The target is coenzyme PQQ synthesis protein D (PqqD) from Nocardia, a small peptide chaperone in the biosynthesis of pyrroloquinoline quinone. Its binding site consists of several strands and their adjoining loops, which a 76-residue helical minibinder initially contacts mainly through helices 3 and 4.

Target sequence: MTPKQLADISVALQPHAVCRRTTSGLTMLFDRAKGVMYELNESASAIVELLSTDPMPVGQIVDTLCAQFEAPSEEIAADVQVFVDDFLEAGMLKTS

Starting binder sequence: GPFPEYIEDEDAFVRDLEEAVAEGTEAAYRRLAREYNLSERTLRLYVAFYKALQAHNRGESPEEVQKEFMRIIYSQ

On the target, strand residues V18, M28, L29, F30, G35, V36 and M37 supply nonpolar surface. The strands also carry the polar or charged R20, R21, T22 and E39, and the loops contribute T23, S24, R32 and A33. All structures and binding effects described here are computed, not measured. Each round tests one mutation against the parent sequence, the best design so far.

In round 1, F69D appears to strongly disfavor predicted binding. Binder F69, in helix 4, rests against target G35, V36 and M37, whereas the aspartate variant cannot be placed reliably on the target. Burying a charge on this nonpolar patch is probably costly.

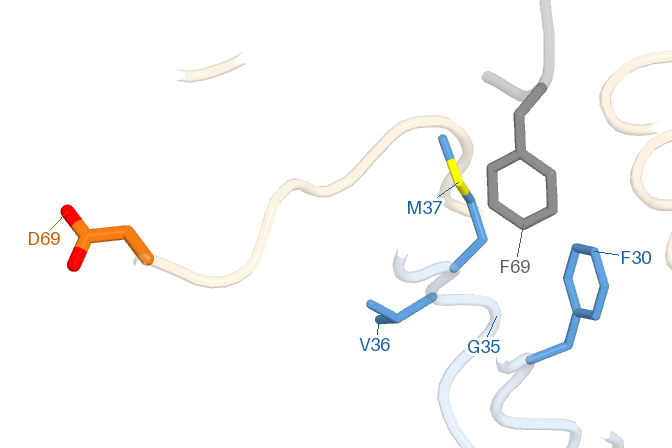
F69D overlaid on the parent pose, with the old side chain in gray, the new one in orange, and target F30, G35, V36 and M37 in blue. The close-ups each come from a single predicted structure, whose polar contacts are dashed; the discussion ignores those that don't recur across predictions.

In round 2, L53S is likely a major setback. Binder L53, in helix 3, lies against target R20, T22 and M28, and with serine no dependable binding mode emerges. The position seems to need more bulk and nonpolar surface than serine offers.

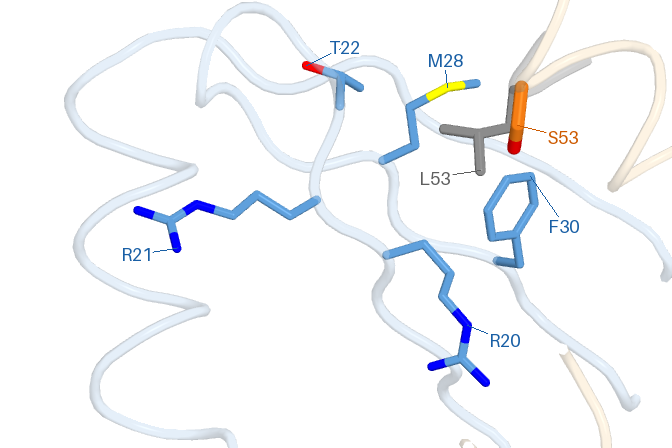
L53S overlaid on the parent pose, with target R20, R21, T22, M28 and F30.

Following N57Q in round 3, the binder is predicted to bind much more weakly. Its helix 3 residue N57 contacts target T22 and T23 and hydrogen-bonds to both the backbone and side chain of T23. The variant has no well-defined pose, perhaps because the extra methylene moves the amide out of register.

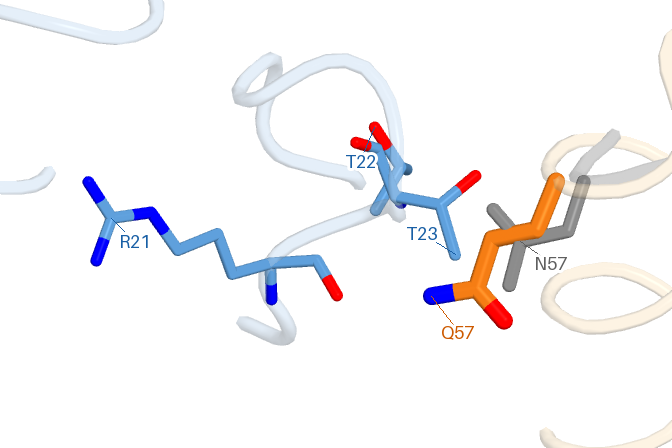
N57Q overlaid on the parent pose, with target R21, T22 and T23.

In round 4, F49M leaves the design a weaker predicted binder. Binder F49, in helix 3, meets target F30 and R32. Methionine keeps F30 but exchanges R32 for V18, while binder V65 loses target E39. A flexible chain may fit beside target F30 less well than a rigid phenyl ring.

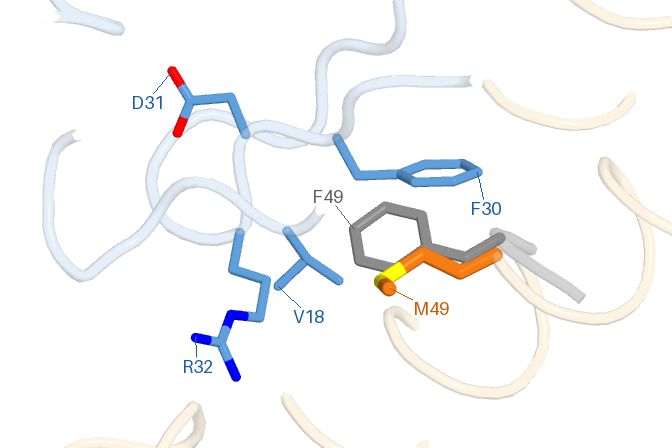
F49M with target V18, F30, D31 and R32.

Taken on its own, A52S in round 5 appears to disfavor modelled binding. Binder A52, in helix 3, only grazes target M28 and F30. Serine contacts target M37, but binder Q66 loses its own contact with that residue. A hydroxyl is probably ill suited to these nonpolar surroundings.

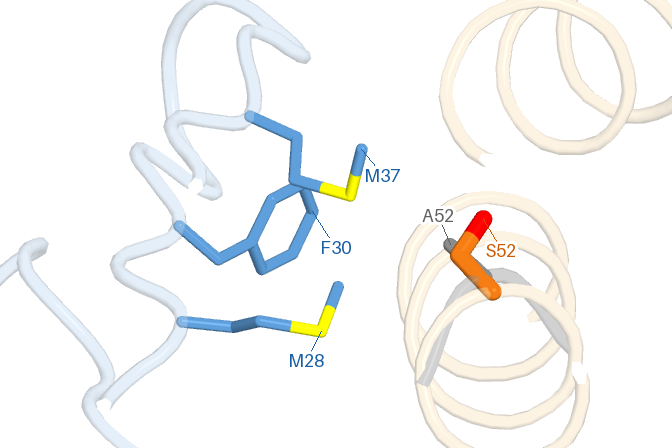
A52S with target M28, F30 and M37.

In round 6, L53W is likely an improvement. Tryptophan retains the leucine's packing against target R20 and M28, gives up T22, and hydrogen-bonds to the backbone of R21. Binder E18 also gains a salt bridge to target R20. The indole plausibly suits this partly polar area by combining a broad face with an NH donor. L53W is carried forward.

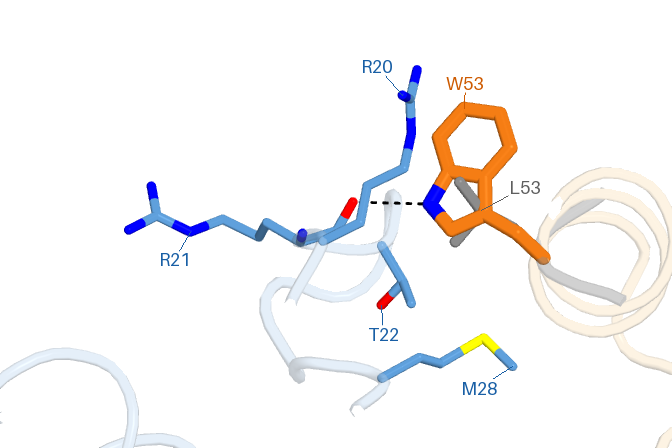
L53W with target R20, R21, T22 and M28.

Following P62W in round 7, the binder is expected to bind far more weakly. Its helix 4 residue P62 just brushes target E39, whereas tryptophan reaches M28, M37, Y38 and E39. Binder L45 and A52 gain contacts, but V65 loses target M37 and E39, and the salt bridge from binder E18 disappears. The added bulk may disturb neighboring packing.

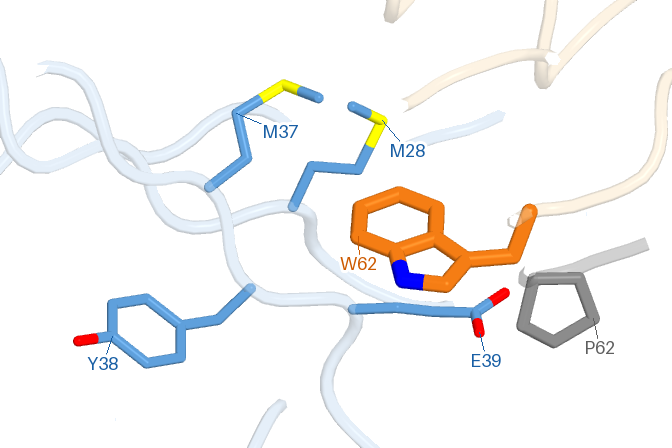
P62W with target M28, M37, Y38 and E39.

In round 8, F49Y leaves the design a much weaker predicted binder. In the parent sequence, F49 now sits against target R20, M28 and F30, while the variant yields no reliable complex. Tyrosine adds only a hydroxyl, which suggests that this spot lacks either room or a hydrogen-bonding partner for it.

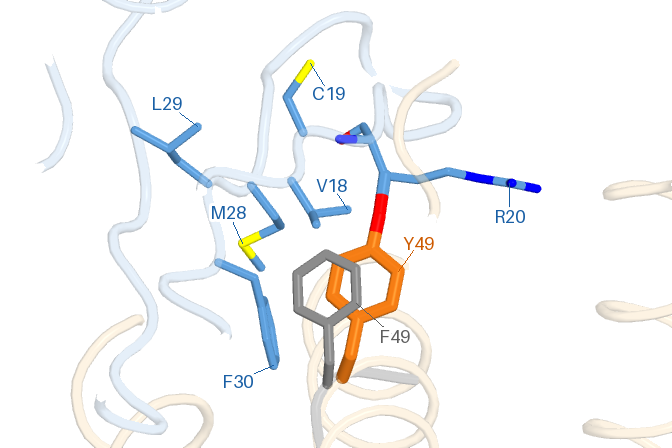
F49Y with target V18, C19, R20, M28, L29 and F30.

In round 9, V14M appears to favor predicted binding. Binder V14, in helix 1, hardly reaches target R20, while methionine packs against it. Binder Y46 gains contact with target V18, although the salt bridge from binder E18 to R20 is lost. The longer side chain may cover the arginine's aliphatic stem. V14M joins the parent sequence.

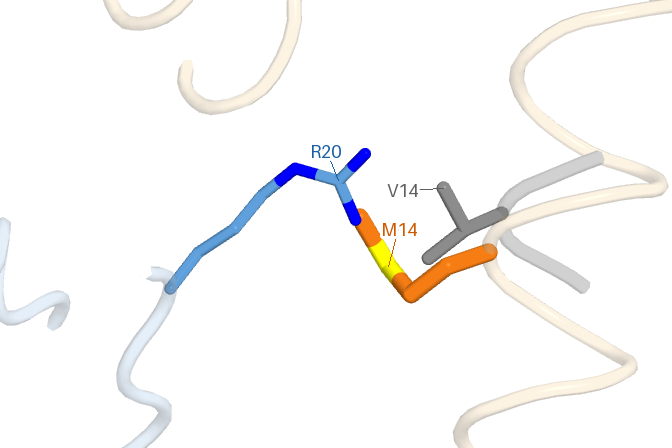
V14M with target R20.

In round 10, T42E is likely a setback. Neither threonine nor glutamate at this position in binder helix 3 makes a persistent target contact, so the contacts do not explain the result.

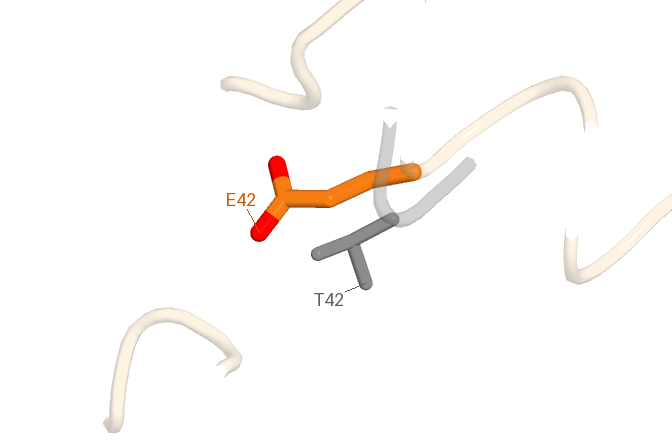
T42E, with no target residue near enough to draw.

Following N57Q in round 11, now alongside W53 and M14, the binder is again predicted to bind much more weakly. Glutamine keeps the contact with target T22 and the hydrogen bond to the T23 backbone, but loses the packing and side-chain hydrogen bond with T23. Binder F3 also loses target H16. The shorter asparagine apparently matches this loop more closely.

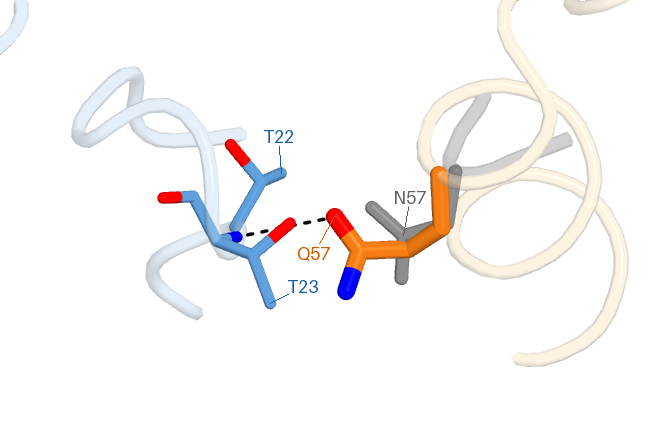
N57Q with target T22 and T23.

In round 12, A52L leaves the design a far weaker binder in the prediction. Binder A52 has only a glancing contact with target M28, and the leucine variant finds no convincing placement. Together with A52S, this suggests a tight space that favors a small, nonpolar side chain.

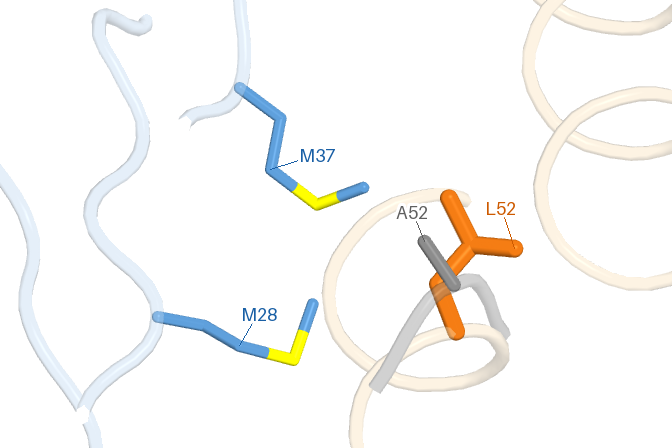
A52L with target M28 and M37.

Taken on its own, L45G in round 13 appears to favor computed binding. Binder L45, in helix 3, leans on target F30, which glycine scarcely reaches. Binder F49 gains target V18 and L29, and binder W53 gains T22, while binder F3 and V65 lose target H16 and M37, respectively. Although glycine usually destabilizes helices, removing the side chain may let the aromatic residues seat more closely. L45G is retained.

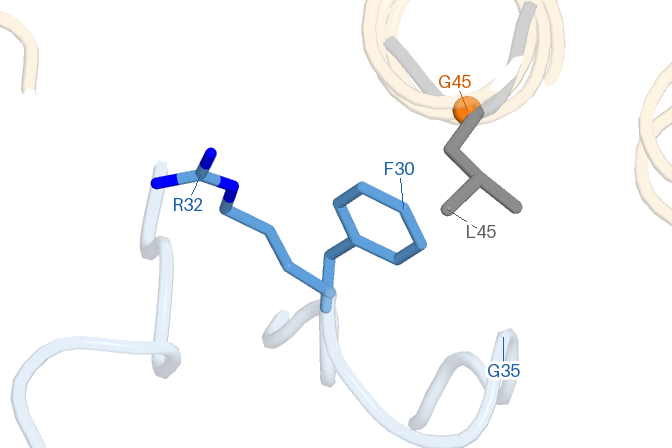
L45G with target F30, R32 and G35.

In round 14, E63A is likely a large setback. Neither side chain at this helix 4 position steadily contacts the target, yet the binder moves. Its H56 gains hydrogen bonds to target T22 and S24, and its V65 regains M37. However, its F49 loses V18, its W53 loses T22, and its Q66 loses a hydrogen bond to the M37 backbone. The contacts do not reveal what causes the movement.

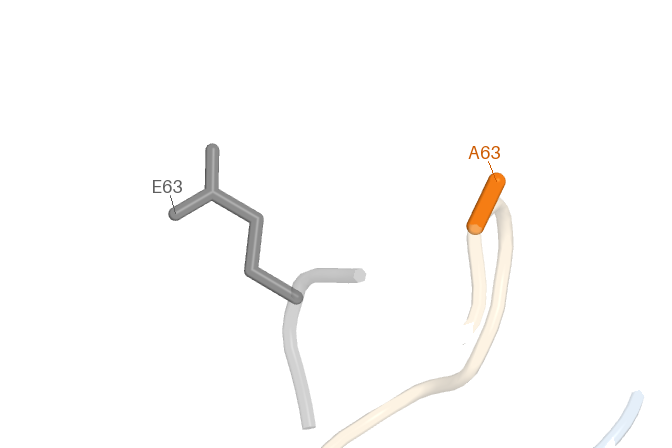
E63A with the parent binder overlaid on the new pose, and no target residue near enough to draw.

Following M70R in round 15, the binder is modelled to bind far more weakly. Its helix 4 residue M70 has no lasting target contact, whereas R70 touches target V36 and forms a backbone-to-backbone hydrogen bond with M37 in an altered pose. Binder Y46, F69 and R71 gain interactions, but F49 loses target V18, V65 loses target E39, and Q66 loses its hydrogen bond. The new contacts seem not to compensate for those displaced.

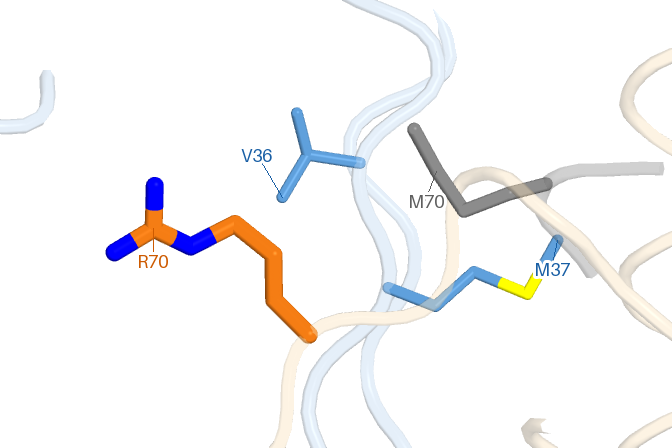
M70R with the parent binder overlaid on the new pose, showing target V36 and M37.

In round 16, F3I leaves the design about as good a predicted binder as before. Binder loop residue F3 touches target A33, and isoleucine makes no consistent contact, so this packing probably contributes little. The parent sequence is unchanged.

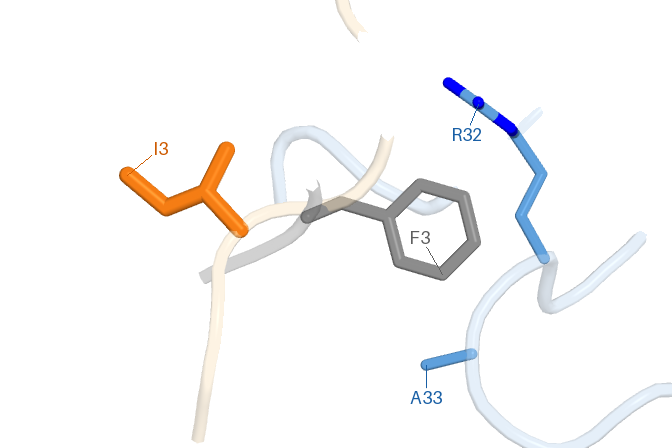
F3I with target R32 and A33.

In round 17, E5N appears roughly neutral for predicted binding. This binder loop residue hydrogen-bonds to target R32 through its backbone, which may explain why the side chain can change. Binder Y46 gains a hydrogen bond to R32 without evident benefit, and the mutation is not kept.

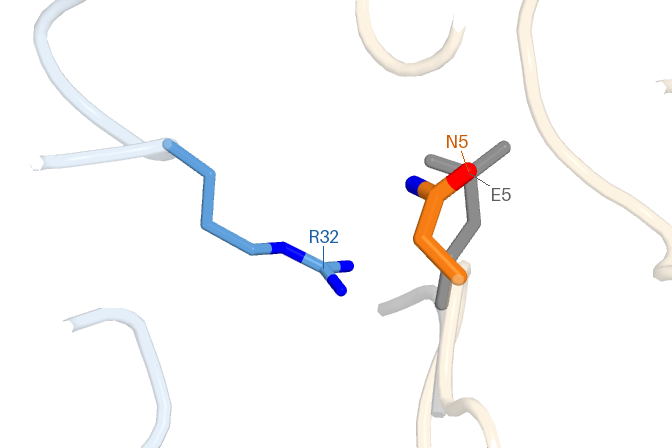
E5N with target R32.

The best design is V14M+L45G+W53 in composition, reached through the mutations V14M+L45G+L53W. It has a confidently modelled interface and is predicted to bind far better than the starting binder.

Final binder sequence: GPFPEYIEDEDAFMRDLEEAVAEGTEAAYRRLAREYNLSERTLRGYVAFYKAWQAHNRGESPEEVQKEFMRIIYSQ

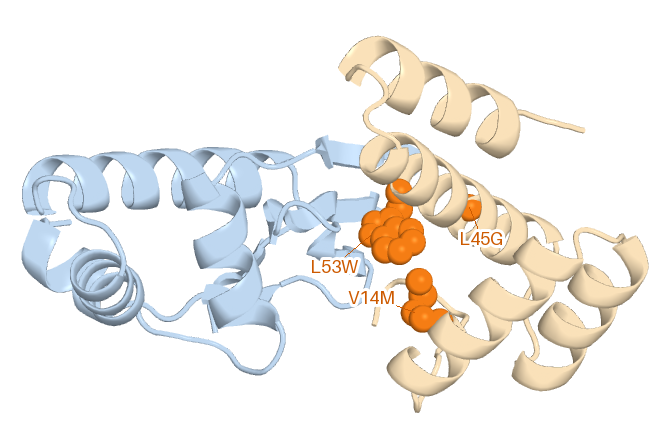
The final complex, with the target in pale blue, the binder in pale orange, and the side chains that differ from the start as orange spheres.

The predictions favor an interface carried by binder positions 49, 53 and 57 in helix 3 and position 69 in helix 4. Phenylalanine at 49 and 69 covers the target's nonpolar surface around F30 and M37. Tryptophan at 53 spans target R20, T22 and M28 and bonds to the R21 backbone, while asparagine at 57 pairs with target T23. Around these anchors, the predictions prefer methionine at 14 to reach target R20, glycine over leucine at 45, and alanine at 52. Binder Y46, Y50, H56, V65, Q66 and I73 also contact the target, but their preferences are untested.

The predictions disfavor aspartate at binder position 69, a small polar residue at 53, a flexible or hydroxylated side chain at 49, a longer amide at 57, and added polarity or bulk at 52. They also favor leaving T42, P62, E63 and M70 intact despite their scant contact with the target. At 62 and 70, mutations that add contacts while displacing established ones are expected to weaken binding considerably.